# Reshaping a minibinder against ribosomal protein uL11

A single arginine stands at one edge of this site on large ribosomal subunit protein uL11 from Rhabditida, beside a largely nonpolar helical surface and a short loop.

Target sequence: MSKLVLNNVVSVKHNGDLTVEQVINIARQMRPRSMAKKLEGTVKEILGTAQSVGCTVNGQHPHDIVDAIRSGDIVIPED

Starting 86-residue minibinder: DEEEEEEERLAAIVRLMEAAGLIFKEIAKNLSDEELENVLKEFKERVKKDLKKVKSPENKKYLKELGDEFLKAMKEVHKKAKEAQN

Here is the predicted structure of the unmutated complex.
Amino acid sequence: MSKLVLNNVVSVKHNGDLTVEQVINIARQMRPRSMAKKLEGTVKEILGTAQSVGCTVNGQHPHDIVDAIRSGDIVIPED
Amino acid sequence: DEEEEEEERLAAIVRLMEAAGLIFKEIAKNLSDEELENVLKEFKERVKKDLKKVKSPENKKYLKELGDEFLKAMKEVHKKAKEAQN
């Protein structure tokens, strides 16, 4: 059971996976070029790009991460 | 005003490519050859969609050429990332 479940998790159809920390780091690198006033806005831009290339974030669809940020479940630093 | 909107539209597409490049650098070592082709296909379709909004033929040509060079560079990044694992 656990081996089969693990194989299914590993073989989930997606084009790579990022952590929220990696998304934040990428957003910081993009800050000078972003039209957004806050880092959170830049993070949402990165999540949109991840969605476009089929990449998941924390194993979830980027839209789910955006919803978590909106609800306050995930807090983006105010840098 | 129309010139400012066109410049903003161009800049947005360039930022898309830059963001995709940074995302790709983080995930490249974990992509199979099939996953690489899917990433590049999805990105190419997104750029193609955004290019329809660009009015200037010269800007369209520039972005198309930049996109082609981006795709080539991403394939090279993937190759180097896989070699570094071996």

Structures and outcomes alike were computed, with each effect taken from a comparison of predicted interfaces and nothing measured. Each variant was built on the reference, the best design up to that point. Target residues are labelled as such, and all others belong to the binder.

## Leucine in place of Ala19, serine in place of Ile27

In the first helix, Ala19 lay against target Thr49, and Ile27 against target Gly16, Leu18 and Cys55. The mutations made this a far poorer predicted binder than the reference. No reliable pose emerged, leaving a poor leucine fit and lost isoleucine packing both possible.

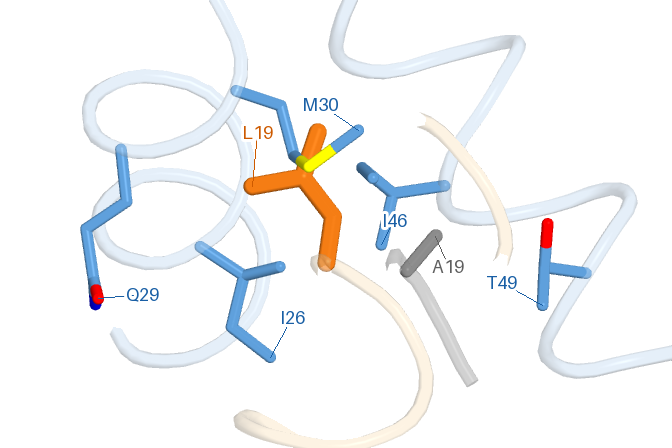
Leucine at 19 (orange) and the old alanine (gray), overlaid on the earlier pose near target Met30, Ile46 and Thr49 (blue). Only one of the repeated predictions is pictured each time, with dashes for its possible hydrogen bonds; the text counts only contacts that most of the models share.

## Phenylalanine in place of Val39

Val39, in the second helix, touched target Asn15. The model suggested that phenylalanine enhanced recognition, and this variant became the reference. The ring reached target Val53 as well as Asn15, probably burying more nonpolar surface.

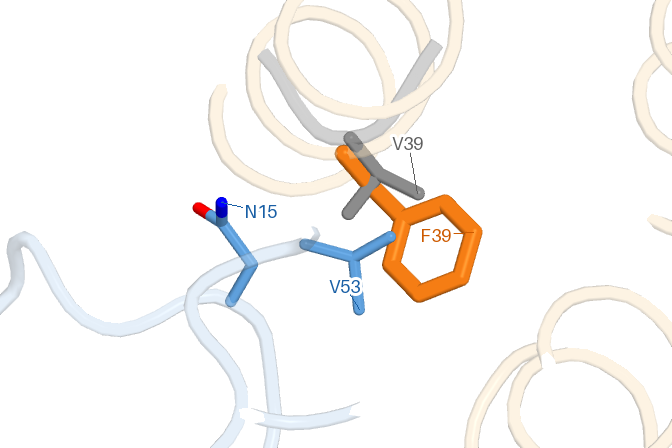
Phenylalanine at 39 with target Asn15 and Val53.

## Aspartate in place of Glu18

Glu18 rested on target Met30 and formed a salt bridge with target Arg33. With aspartate in place, predicted binding was about the same, so glutamate stayed. The shorter acid kept only target Met30, but Arg15 gained a hydrogen bond to the backbone of target Arg33, perhaps compensating.

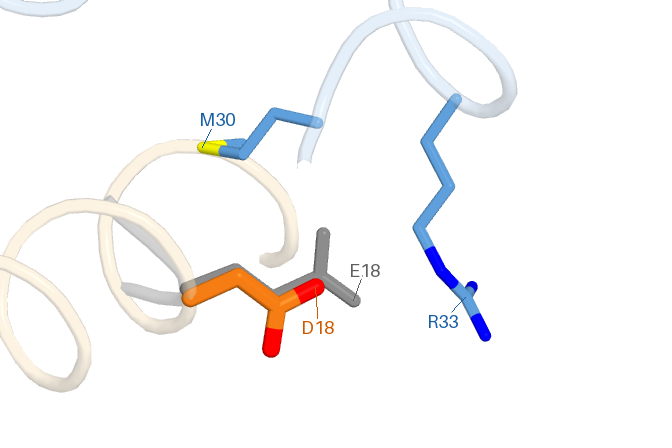
Aspartate at 18 with target Met30 and Arg33.

## Tyrosine in place of Arg15, histidine of Leu22, aspartate of Ile27, serine of Phe39

Arg15 touched target Met30 and paired with target Glu45, while Leu22 covered target Ile26, Gln29 and Met30. Ile27 met target Leu18, and Phe39 spanned target Asn15 and Val53. The combination greatly impaired predicted binding. The model could not place the binder with confidence, plausibly because several nonpolar contacts turned polar together.

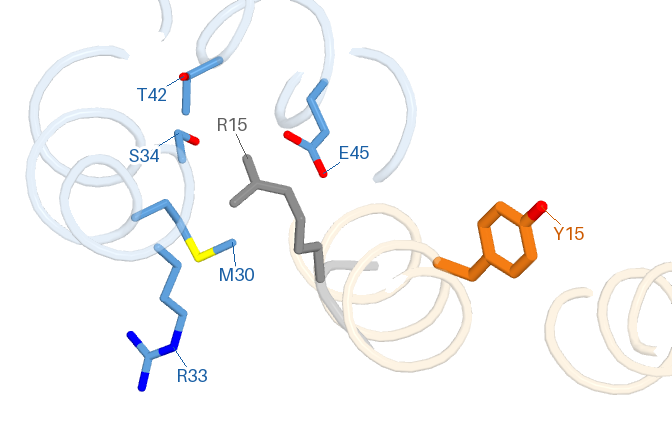
Tyrosine at 15, overlaid on the earlier pose near target Met30, Arg33 and Glu45.

## Leucine in place of Arg15

This mutation isolated the arginine that met target Met30 and Glu45. The variant was the weaker predicted binder. Leucine touched target Met30, Arg33, Ser34 and Glu45, but this wider packing apparently did not repay the lost salt bridge in this setting.

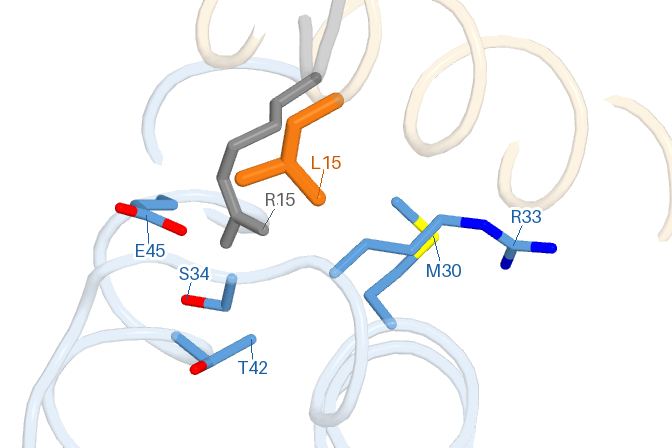
Leucine at 15 with target Met30, Arg33, Ser34 and Glu45.

## Valine in place of Arg15, threonine of Glu26, leucine of Phe39 and Glu42

Besides Arg15's salt bridge, these mutations involved Glu26, which hydrogen-bonded to target Gln22 and lay on target Leu18 and Ile26, and two neighbours of target Val53, Phe39 and Glu42. Together they made a poorer predicted binder. Both leucines kept their predecessors' partners, valine only grazed the target, and threonine touched target Leu18 and Gln22 without the hydrogen bond. No single cause could be separated.

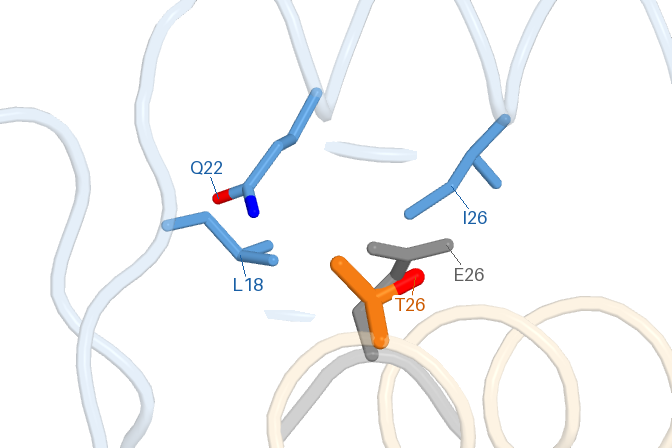
Threonine at 26 with target Leu18, Gln22 and Ile26.

## Tyrosine in place of Glu26, serine of Ile27, glutamine of Asn38, leucine of Glu42

Glu26 and Ile27 shared target Leu18, Asn38 brushed target Asn15, and Glu42 met target Val53. The model suggested that these mutations hindered recognition. Tyrosine hydrogen-bonded to target Gln29, leucine kept target Val53, and glutamine found no lasting partner. Neither tyrosine nor serine properly covered target Leu18, a possible reason for the decline.

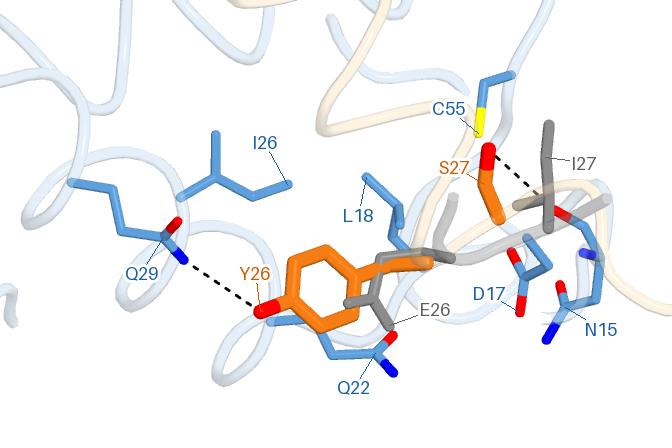
Tyrosine at 26 and serine at 27 near target Leu18, Gln22 and Gln29, with the old binder overlaid on the new pose.

## Histidine in place of Phe39, leucine of Glu42

Both old residues touched target Val53, and Phe39 also reached target Asn15. With this pair in place, predicted binding was stronger, giving a new reference. Histidine hydrogen-bonded to the backbone of target Gly16 and Val53 and contacted target Cys55, while leucine sat on target Val53. A polar ring could suit exposed backbone, and leucine a valine, but their contributions were not separated.

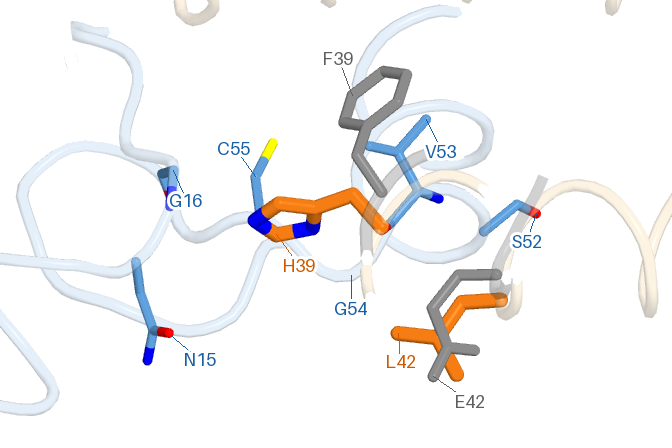
Histidine at 39 and leucine at 42 with target Gly16, Val53 and Cys55.

## Glutamine in place of Glu35

Glu35 leaned on target His14. Glutamine did not move predicted binding and was not kept. It hydrogen-bonded to that histidine's backbone, perhaps gaining little because water competes well at an interface edge.

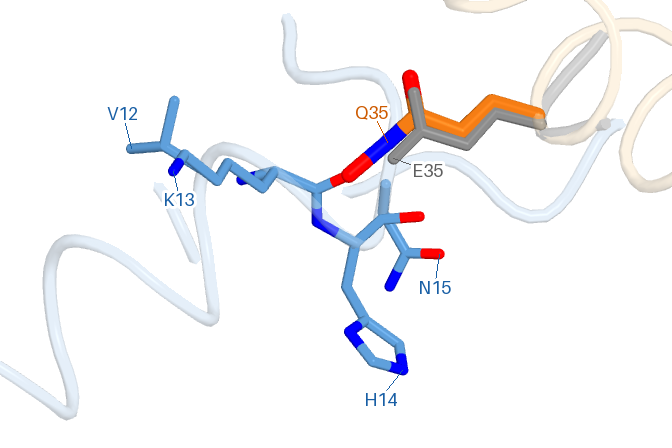
Glutamine at 35 with target His14 and Asn15.

## Methionine in place of Ala19

Ala19 reached only target Thr49. The methionine variant was predicted to be neither stronger nor weaker, and was set aside. Its flexible chain extended to target Met30, Glu45 and Ile46, while Arg15 lost target Arg33. There was evidently room, but filling it brought no net benefit.

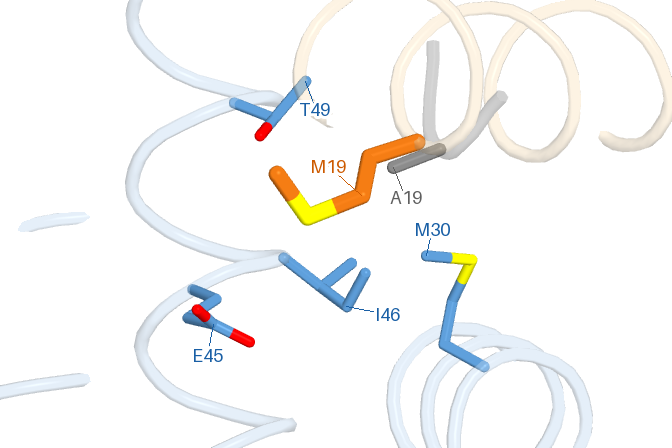
Methionine at 19 with target Met30, Glu45, Ile46 and Thr49.

## Glycine in place of Ala19, leucine of Ile27, lysine of Leu31, alanine of His39

Ala19 met target Thr49, Ile27 met target Gly16 and Leu18, loop residue Leu31 skimmed target Asn15 and its neighbours, and His39 bonded to target backbone. The result was a much poorer predicted binder. Leucine preserved the packing at 27, but glycine hardly touched the target and lysine made no consistent contact. Alanine's loss of both hydrogen bonds and glycine's weak helix propensity were plausible causes.

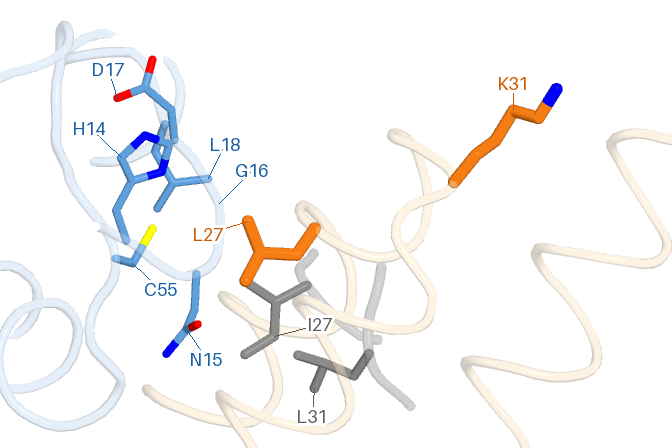
Leucine at 27 and lysine at 31 near target Asn15, Gly16, Leu18 and Cys55.

## Serine in place of Ala19, arginine of Ala20, valine of Ile27, isoleucine of Leu31

Ala19 and Ile27 held the contacts just described, Ala20 grazed target Thr49 and Val53, and Leu31 skimmed the target loop. The model suggested that the mutations hindered recognition. Serine and valine kept the old partners, arginine reached target Val53, and isoleucine had no stable contact. Leu16 left target Thr49, and His39 traded a backbone bond from target Gly16 to Asn15, hinting at a less favorable seating.

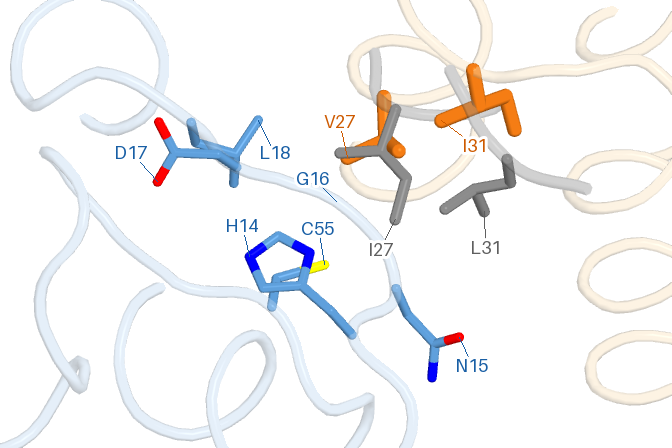
Valine at 27 and isoleucine at 31 near target Asn15, Gly16 and Leu18.

## Methionine in place of Ala19, asparagine of Leu22

Ala19 touched target Thr49, and Leu22 covered target Ile26, Gln29 and Met30. With both replaced, predicted binding was about the same, and the reference stood. Asparagine retained only target Ile26. Methionine again reached target Met30, possibly covering for the missing leucine.

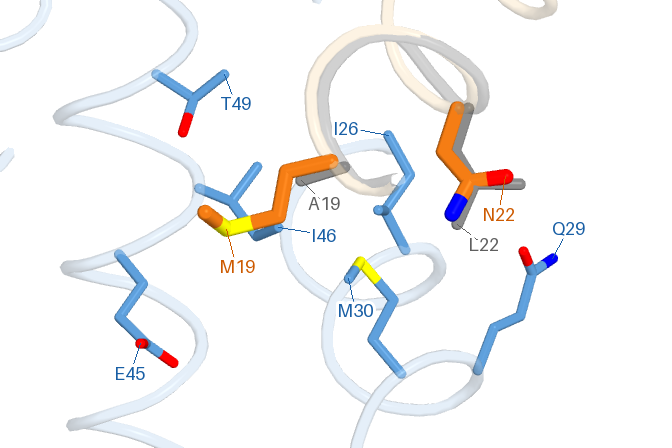
Methionine at 19 and asparagine at 22 with target Ile26, Met30, Ile46 and Thr49.

## Arginine in place of Ala11, valine of Arg15, methionine of Ala19, threonine of Glu26

Ala11 had no regular partner, Arg15 now lay on target Arg33, Ala19 met target Thr49, and Glu26 bonded to target Gln22. This set improved predicted binding and became the reference. Arg11 hydrogen-bonded to the backbone of target Arg33, despite their like charges, and touched target Met35. Valine made only glancing contact, methionine filled its space as before, and threonine met target Leu18 and Gln22. Arg11's added reach may have helped, but it was never tested alone.

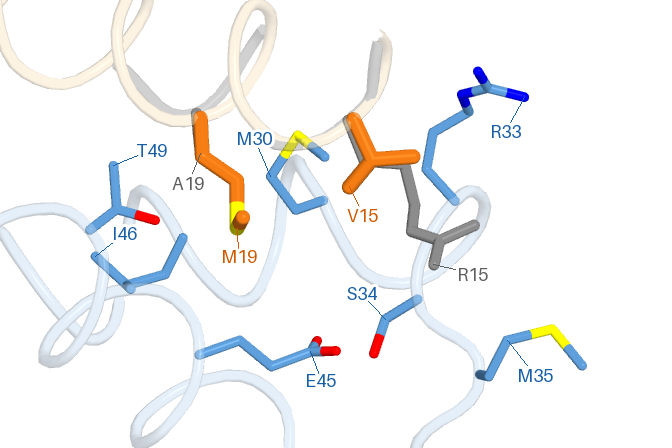
Methionine at 19 and valine at 15 with target Met30, Arg33, Ile46 and Thr49.

## Lysine in place of Leu16

Leu16 rested on target Thr49. The lysine variant was by far the weaker predicted binder. Lysine scarcely reached that threonine, and Leu22, Phe24 and Glu35 each lost a contact, suggesting that the leucine helped seat the whole binder.

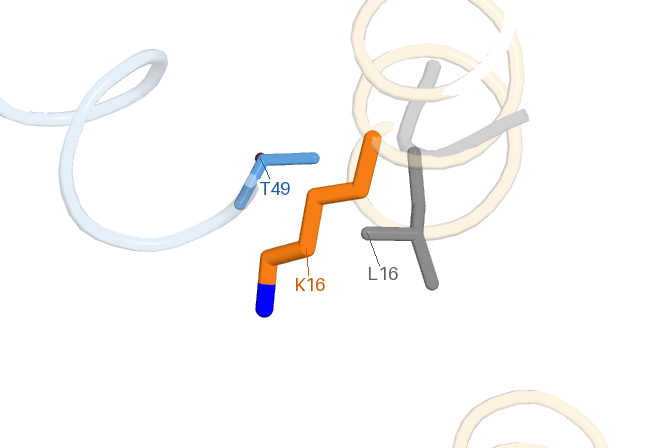
Lysine at 16 with target Thr49.

## Valine in place of Arg46

Arg46 lay against target Ser52 and hydrogen-bonded to it. Valine made a poorer predicted binder. It still touched the serine but could not donate a side-chain hydrogen bond, the likely cost.

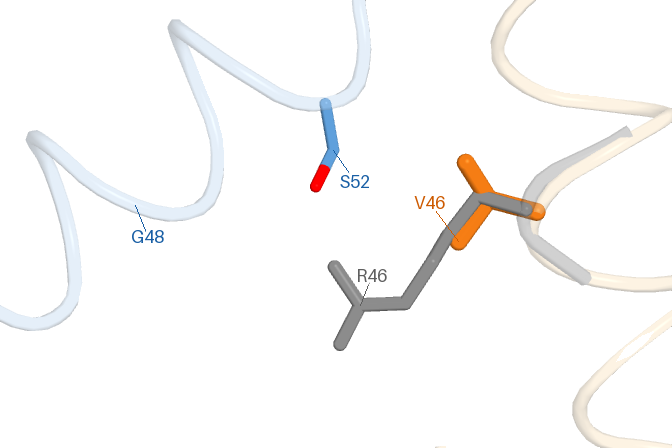
Valine at 46 with target Gly48 and Ser52.

## Alanine in place of Glu45

The binder's Glu45 had no persistent target contact. The model suggested that alanine did not affect recognition, and glutamate stayed. Alanine made no lasting contact either, as expected outside the interface.

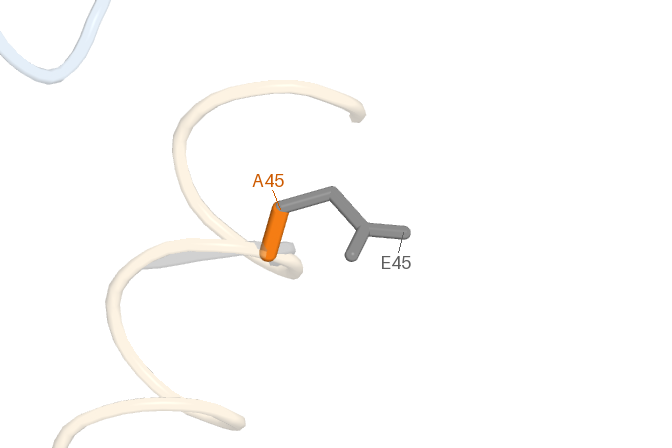
Alanine at 45, with no target residue close enough to draw.

## Threonine in place of Val14, lysine of Leu16, glutamate of Leu22, proline of Glu35

Val14 brushed target Arg33, Leu16 met target Thr49, Leu22 covered target Ile26, Gln29 and Met30, and Glu35 touched target His14. With these mutations, predicted binding was far weaker. Threonine lost contact, glutamate lost target Gln29, and lysine and proline only grazed the target. Lysine at 16 had been very damaging alone and could account for the drop.

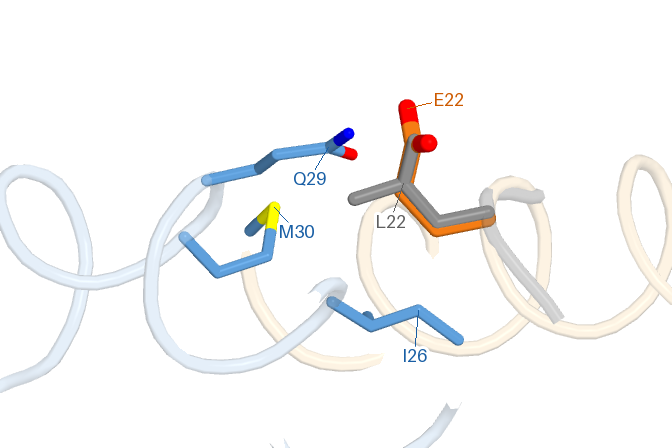
Glutamate at 22 with target Ile26, Gln29 and Met30.

## What the predictions favor

Best design overall: DEEEEEEERLRAIVVLMEMAGLIFKTIAKNLSDEELENHLKLFKERVKKDLKKVKSPENKKYLKELGDEFLKAMKEVHKKAKEAQN

This design carried Arg11, Val15, Met19, Thr26, His39 and Leu42. Its modelled interface was confident, and its predicted binding far better than the starting design's.

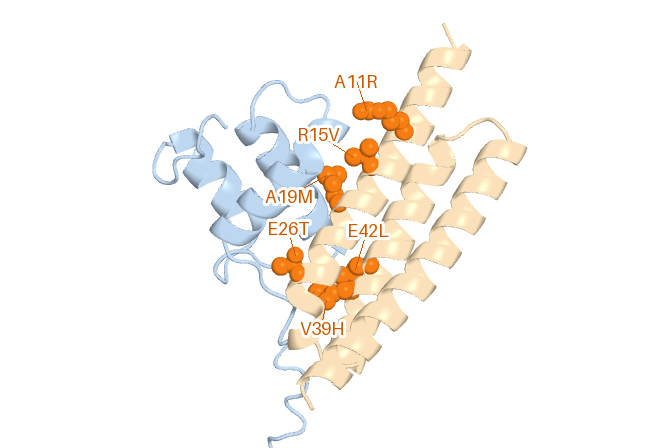
The final complex, with the target pale blue, the binder pale orange and side chains that differ from the start as orange spheres.

The predictions favored a nonpolar first-helix face over target Leu18, Ile26, Met30, Ile46 and Thr49. Leu16 had the clearest support, and Ile23 sat centrally but went untested. Every variant replacing Ile27 fared worse, though each carried other mutations. Position 19 accepted alanine or methionine, and Leu22 could give way to asparagine alongside Met19.

On the second helix, the model favored a ring at 39, best as histidine bonding to target backbone, accompanied by Leu42 on target Val53. Position 46 appeared to need a long hydrogen-bond donor for target Ser52. Near target Arg33, Arg11 belonged to the best combination, while Glu18's salt bridge was dispensable.

The predictions argued against lysine at 16, valine at 46, leucine alone in place of Arg15, and stripping several nonpolar contacts at once. Extra contacts did not by themselves ensure stronger predicted binding.